Target, a DinB-like domain-containing protein from Gemmataceae: MTPPKHPAGEHQPNPNPTPESRAACVAQLESLADQLVAAVAGLDADQLGTKYVNWTIRQIIAHLADSHANAFIRFKWALTEDHPTIKAYKQWEWSQLPDGDLDPSLSIPLIAALHARWAYLVKQLRPKDFAKTFLHPEGGKVYTLDSALEMYAWHGRHHTAQITWIRQNRGW

Starting binder, a 116-residue nanobody: EVQLVESGGGLVQAGGSLGLSCSASGLTISNNWMGWYRQAPGKQREFVARIFFGFSTRYADTVKGRFTISRDNAKNTVYLQMNSLKPEDTAVYYCSSLDTSFKFYWGQGTLVTVSS

Folding the sequences together gives this model.
Amino acid sequence: MTPPKHPAGEHQPNPNPTPESRAACVAQLESLADQLVAAVAGLDADQLGTKYVNWTIRQIIAHLADSHANAFIRFKWALTEDHPTIKAYKQWEWSQLPDGDLDPSLSIPLIAALHARWAYLVKQLRPKDFAKTFLHPEGGKVYTLDSALEMYAWHGRHHTAQITWIRQNRGW
Amino acid sequence: EVQLVESGGGLVQAGGSLGLSCSASGLTISNNWMGWYRQAPGKQREFVARIFFGFSTRYADTVKGRFTISRDNAKNTVYLQMNSLKPEDTAVYYCSSLDTSFKFYWGQGTLVTVSS
Repeated sequence: MTPPKHPAGEHQPNPNPTPESRAACVAQLESLADQLVAAVAGLDADQLGTKYVNWTIRQIIAHLADSHANAFIRFKWALTEDHPTIKAYKQWEWSQLPDGDLDPSLSIPLIAALHARWAYLVKQLRPKDFAKTFLHPEGGKVYTLDSALEMYAWHGRHHTAQITWIRQNRGW
Repeated sequence: EVQLVESGGGLVQAGGSLGLSCSASGLTISNNWMGWYRQAPGKQREFVARIFFGFSTRYADTVKGRFTISRDNAKNTVYLQMNSLKPEDTAVYYCSSLDTSFKFYWGQGTLVTVSS
């Protein structure tokens, strides 16, 4: 069966963030590591090498660690500088580095610790801080901290759904 | 060799309580990420609760306020106290560990059946 492009649906921007919608995004960040443990539960080494199109399950989880480490740094730049331009990274090339093939038991705790610190930071922000911005140099896209928070909460659901889709499609 | 052995499963009436235990050998639970997961027939395994040194305990939304994870480091045992049980809590419950060498371990599971 052909894997869907968006197994958790497309990201839908929220033009009217509220304290409740922000808290929901934070809760999604806080739960991701535990959801990933469930998603890989009982999979052996060969199964963890199964691809969703181009990335193995190992690489998907390593990508989440890499992507969200970058996201956390971008949040801190936006909070400490005026409209900074962030450094784009080559996510395919990063996923092909040797650590992209590590067992998820190394990447998942990193995500957990990173997300605990990230969630703590976000919970301390004033409402006006969420309007702070950064510029992604590829395509000139401007993110507010609100739009970035929502996108990364969705990003976690997206990649988790790739793993659970593999399991459902394979009967695992 | 690491072993995680769950016990305490059984049949219980809706609204009742049940305590699960996970005895660990070959690792020391005080340094490890310890969790409870469950799997109902035909469903994917899902997160229930986690306890880890230096982190707050976490619970799945579906069990918050009803379930409590705890540990006894001297007995090298993790517990899951389950109160106000519902038929949808019926599942095989698995103990899990992520040790300091970053390896996942899973127990064999213990069946909990909640009758209406």

The site was mostly helical. One target stretch offered acidic E30 and D34 beside nonpolar V37, A38, V40 and loop residue A41. Another presented S105, L106, I108, P109, A112 and A113, while T164 and R167 lay on a further helix. The nanobody met this surface with its CDRs and framework. Numbering is sequential along each chain, with no antibody scheme applied.

All structures and binding effects here were computed, and none is an experimental finding. Each candidate was built on the best design so far, the template, and compared with it. Swaps always refer to binder residues.

The first candidate combined F55D, F102L and F104L. F55 had rested on target A113 and A116, F102 on L106 and P109, and F104 on V37, S105 and I108. In the model, it looked like a far worse binder than the template. D55 made no steady contact, L102 lost P109 but kept its backbone hydrogen bond to target S105, and L104 reached only V37. Reduced nonpolar coverage was the likely cost, though no single swap could be blamed.

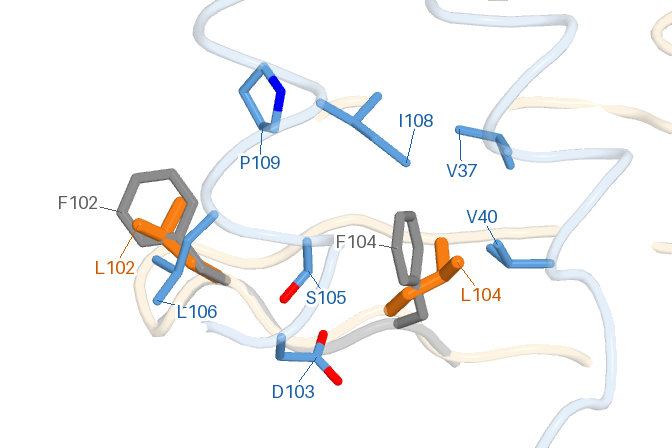
F104L and F102L near target V37, L106 and P109, with old side chains gray, new ones orange and target residues blue. Only one of the repeated predictions is pictured each time, with dashes for its possible hydrogen bonds; the text goes by what most predictions agree on, which may be fewer bonds.

Next came W33Y in CDR1 and F52W in CDR2. W33 had leaned on target I108 and A112, while F52 had no steady partner. The pair was predicted to enhance affinity and became the template. Y33 hydrogen-bonded to target D34, and W52 covered P109 and A112. The larger ring seemingly took over nonpolar duty while the tyrosine served the acid, but their contributions were not separated.

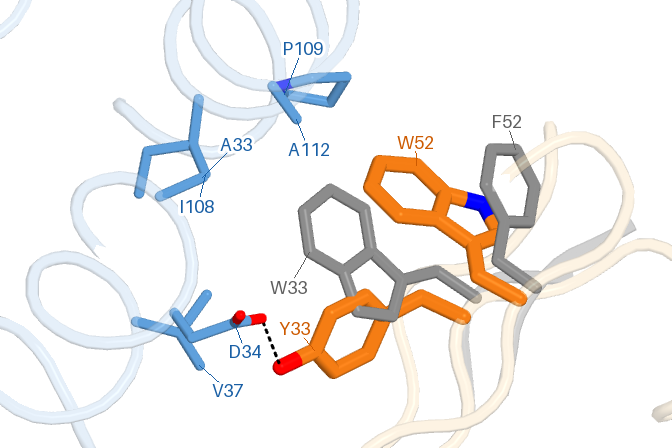
W33Y and F52W beside target D34, P109 and A112.

F104S replaced the CDR3 ring lying against target V37, S105 and I108. Predicted binding was severely impaired, and the model found no reliable placement for the nanobody. As a lone swap, it suggested that this largely hydrophobic patch needed more cover than a small, polar serine could give.

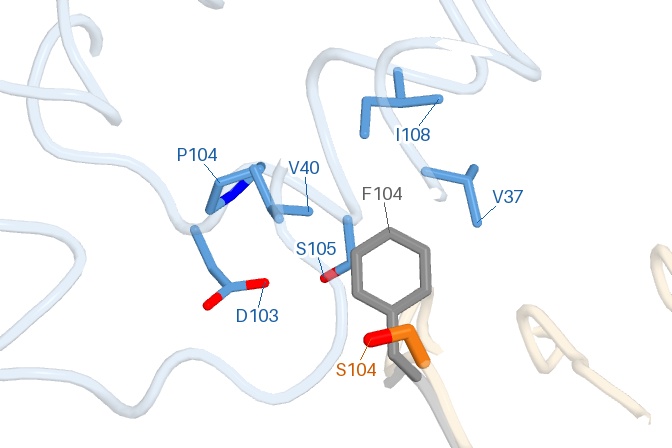
F104S near target V37, S105 and I108.

F55W and F102Y enlarged two rings, the first touching target A112, A113 and A116, the second S105, L106 and P109. This candidate showed reduced binding in the prediction. Both new rings kept those partners, so their own contacts did not explain it. Elsewhere, binder Q44 lost a hydrogen bond to the target T164 backbone and R58 a salt bridge to E30, perhaps reflecting a small shift in the fit.

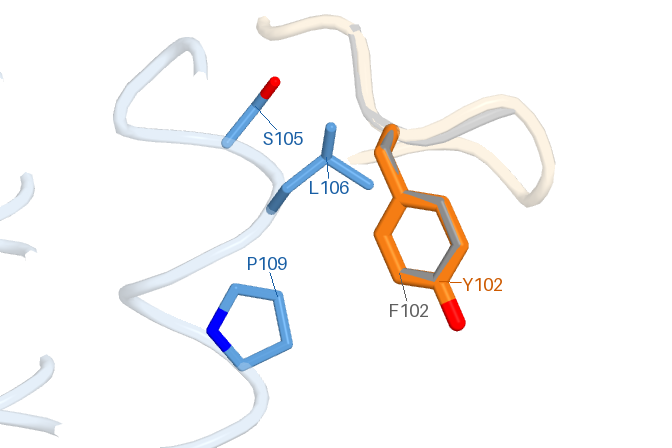
F102Y alongside target S105, L106 and P109.

Y33Q, F55R and F104D altered the hydrogen-bond partner of target D34 and the rings over its A112 and V37 patches. The computed result fell far short of the template, with no dependable binding arrangement. Burying aspartate against nonpolar residues was a plausible cause, though the other swaps may have contributed.

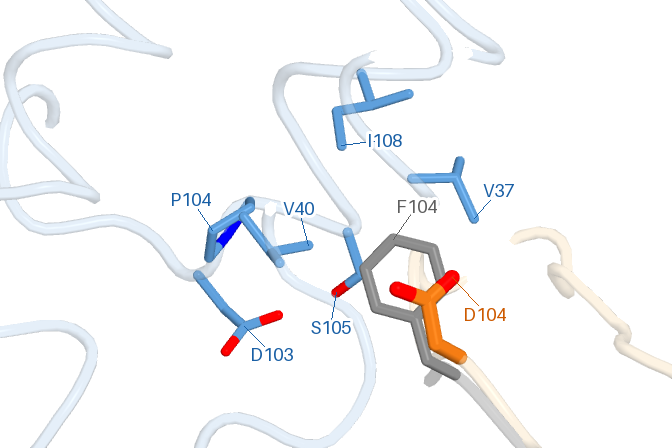
F104D laid onto the earlier design's pose, near target V37, V40 and I108.

L98I reshaped a CDR3 side chain that touched target S105 and P109. The complex was predicted to form more readily, and the swap was carried forward. I98 itself touched only P109, while binder F104 traded target I108 for V40. Isoleucine branches closer to the backbone than leucine and may have settled the loop differently, but the contacts offered no clear explanation.

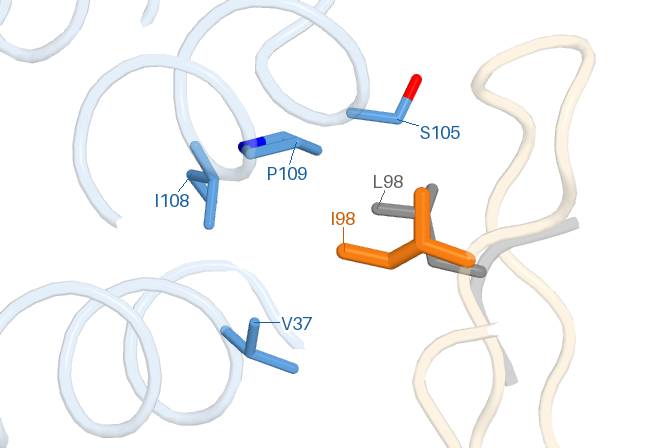
L98I among target S105, I108 and P109.

N32S, F55E and F104M followed. N32 had no steady contact, F55 covered target A112, A113 and A116, and F104 now met V37, V40, P104 and S105. This looked like a better binder in the model and became the template. S32 and E55 had no steady partners, while M104 retained V37, V40 and S105. Binder Y33 gained target A112, W52 gained A113 and I98 gained I108. Flexible methionine and the loss of ring 55 may have let the others settle in, though credit belonged to the set.

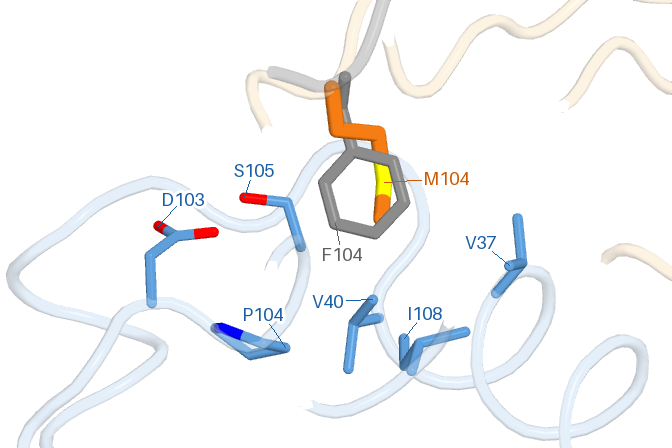
F104M facing target V37, V40 and S105.

F102Y, K103T and M104N rewrote consecutive CDR3 residues. F102 had covered target L106 and P109, K103 grazed S105, and M104 lay on V37, V40 and S105. The computed effect was a large loss of affinity, and the docking became uncertain. Asparagine was a natural suspect, since serine and aspartate at 104 had also accompanied steep drops.

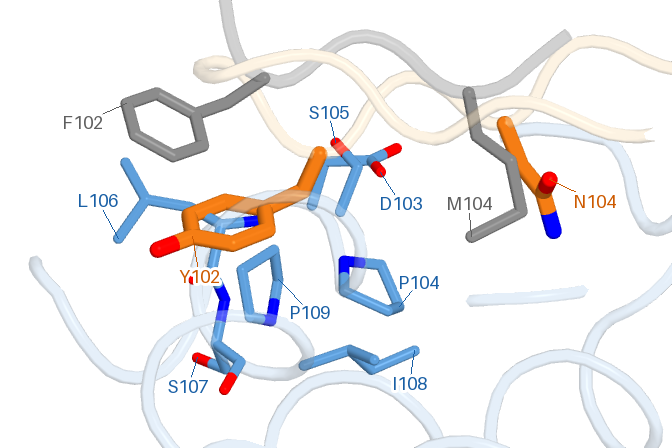
F102Y and M104N laid onto the earlier design's pose, near target S105, L106 and P109.

I98V trimmed one carbon from the residue touching target S105, I108 and P109. Modelled binding was strongly impaired. V98 kept S105 and P109 but missed I108. Since leucine had been workable and isoleucine better, valine was probably too short to fill this space.

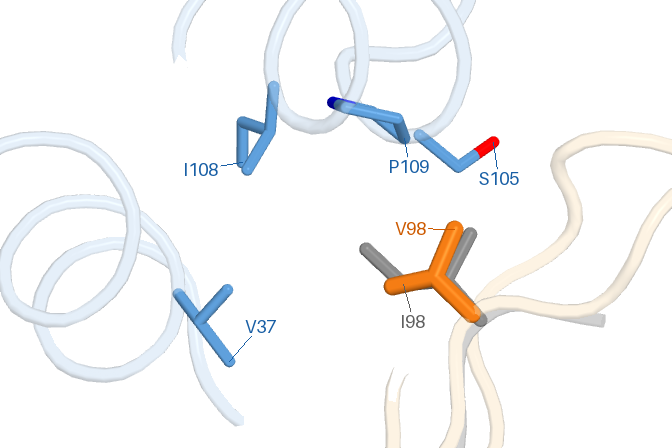
I98V near target S105, I108 and P109.

S96G and F102L changed a serine that brushed target V37 and the ring over L106 and P109. The candidate showed much weaker predicted binding. G96 had no steady contact and L102 kept the ring's partners, but binder Y33 lost target A112 and W52 lost P109. A looser CDR3 base or a smaller residue 102 could have disturbed those neighbors.

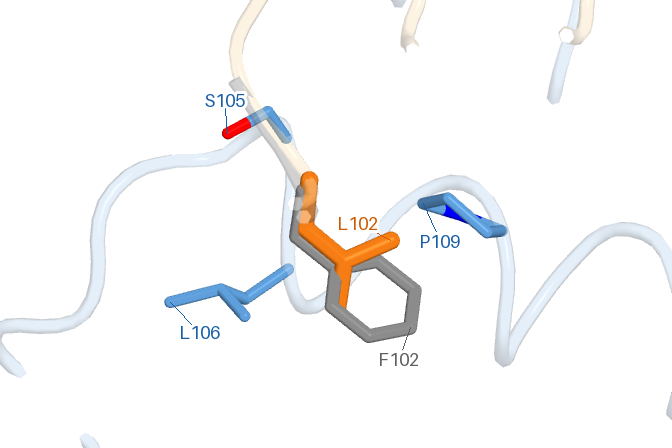
F102L beside target L106 and P109.

R50H replaced the CDR2 arginine that formed a salt bridge with target D34. It was predicted to underperform the template by a wide margin. H50 still touched and hydrogen-bonded to D34, but the salt bridge was gone. Histidine is shorter and mostly neutral, so the charge and reach of arginine apparently mattered.

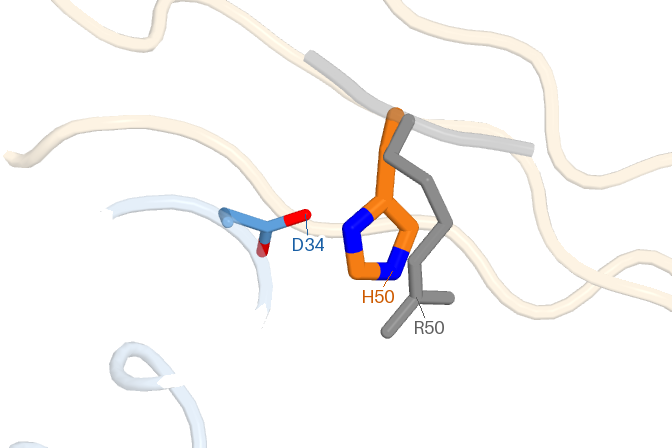
R50H next to target D34.

Y33V and S96T changed the tyrosine that bonded to target D34 and touched A112, plus the serine skimming V37. The complex was expected to form far less readily, and no convincing pose emerged. Valine could not supply the hydrogen bond, although added bulk at 96 might also have hurt.

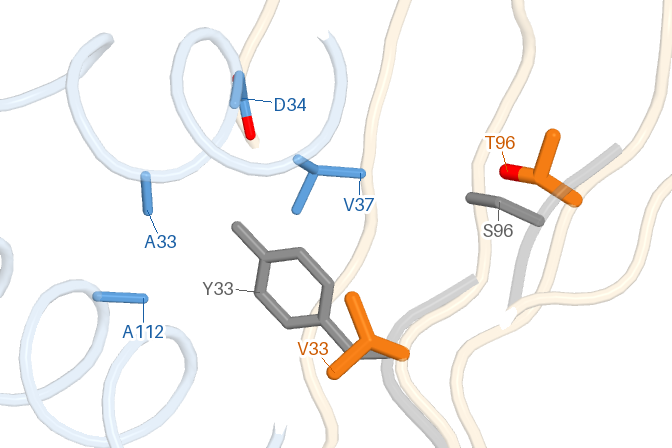
Y33V and S96T near target D34, V37 and A112.

Y33F, I98E and F102V altered that same tyrosine and two residues that between them covered target S105, L106, I108 and P109. This looked like a far worse binder computationally, with no trustworthy placement. Losing a hydroxyl, putting a charge against nonpolar surface and shrinking a ring were all possible causes.

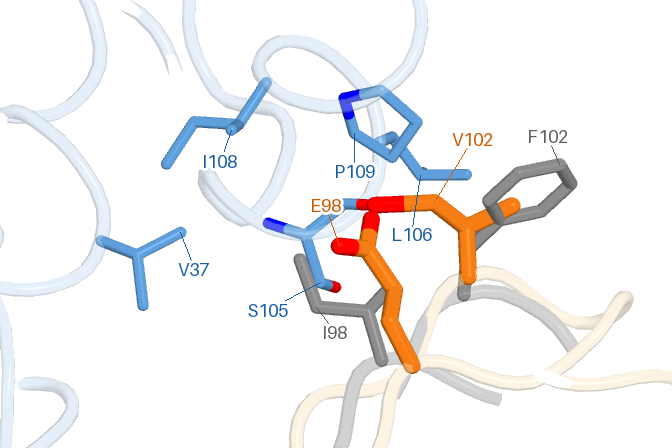
F102V and I98E around target L106, I108 and P109.

Y33L and R50Q swapped the binder's hydrogen-bonding tyrosine and one of its salt-bridging arginines at target D34. Together they sharply reduced predicted affinity, leaving the binding mode unresolved. Leucine has no polar group and glutamine no charge, so the acid was probably left poorly satisfied.

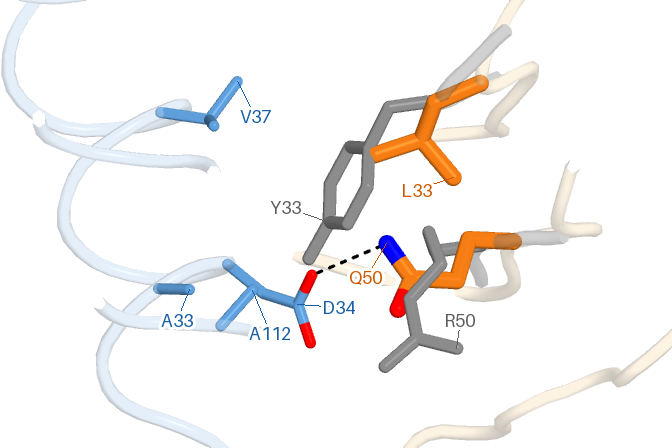
Y33L and R50Q around target D34 and A112.

Y33H, R58Q and F102Y came next. Y33 had bonded to target D34 and F102 had covered L106 and P109. R58 had formed another salt bridge to D34, touched E30 and S31, and hydrogen-bonded to the E30 backbone. Binding was heavily impaired in the model, which could not place the nanobody with confidence. Weaker pairing with the acidic stretch was a reasonable but unisolated explanation.

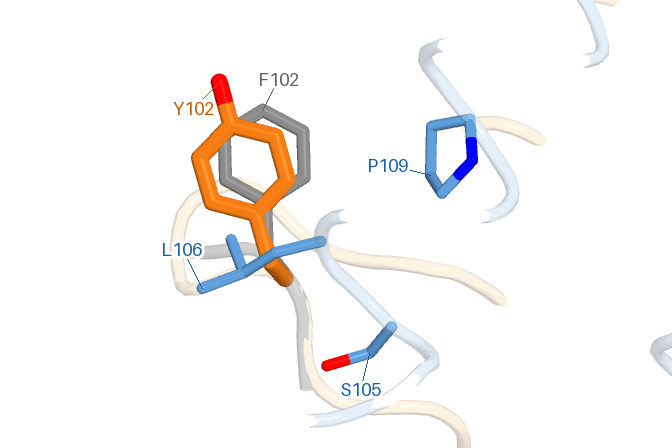
F102Y close to target S105, L106 and P109.

F53I, E55D and T100S involved loop positions with no steady target contact. The candidate showed essentially unchanged predicted binding, and the template stayed. The new residues found no steady partners either, consistent with their lying outside the interface.

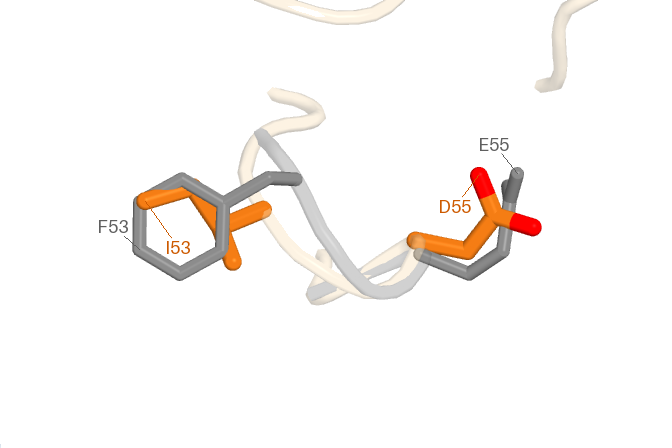
F53I and E55D, with no target residue close enough to draw.

S96A and F102A changed the light contact with target V37 and the ring on L106 and P109. This binder was computed to perform far below the template. A96 had no steady contact, while A102 kept L106 and the backbone bond to S105 but lost P109. Binder W52 also lost target P109, Y33 traded A112 for V37, and I98 lost S105. Removing the ring may have unsettled the surrounding packing, though its effect was not isolated.

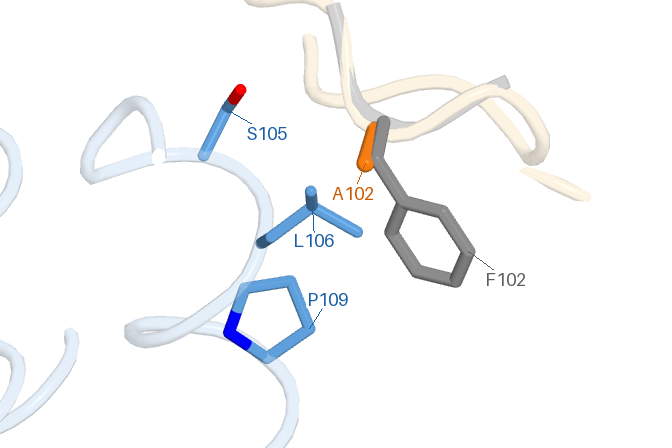
F102A near target S105, L106 and P109.

The best design overall carried N32S, W33Y, F52W, F55E, L98I and F104M. It was predicted to bind far better than the start, with a confidently modelled interface.

Its sequence: EVQLVESGGGLVQAGGSLGLSCSASGLTISNSYMGWYRQAPGKQREFVARIWFGESTRYADTVKGRFTISRDNAKNTVYLQMNSLKPEDTAVYYCSSIDTSFKMYWGQGTLVTVSS

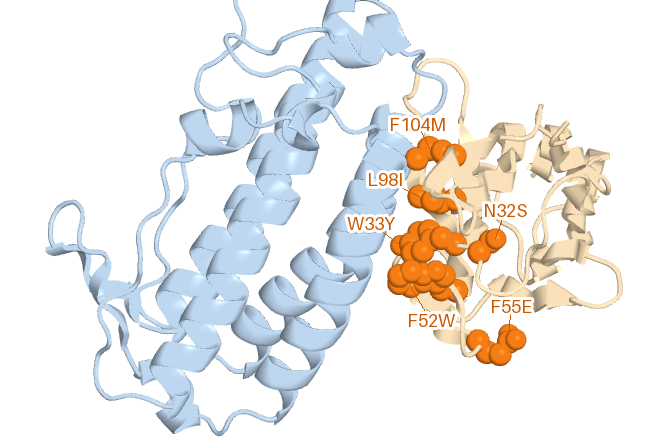
The final complex, with the target pale blue, the binder pale orange and side chains that differ from the start as orange spheres.

Against this target, the predictions favored surrounding D34 with two binder arginines, R50 and R58, and a hydrogen-bonding tyrosine at 33. The nonpolar surface was best served by tryptophan at 52 over target P109, A112 and A113, isoleucine at 98 against I108 and P109, phenylalanine at 102 on L106 and P109, and methionine at 104 on V37 and V40, where phenylalanine also worked. Binder framework residues Y37, Q44, R45, F47 and W106 completed the interface but were never varied.

The predictions argued against losing the charge at 50, shortening 98, or putting small polar or acidic residues at 104. Every candidate that replaced Y33, S96 or F102 also fared worse, though always with other swaps present. Positions 53, 55 and 100 looked the most forgiving, at least for the modest changes tried together.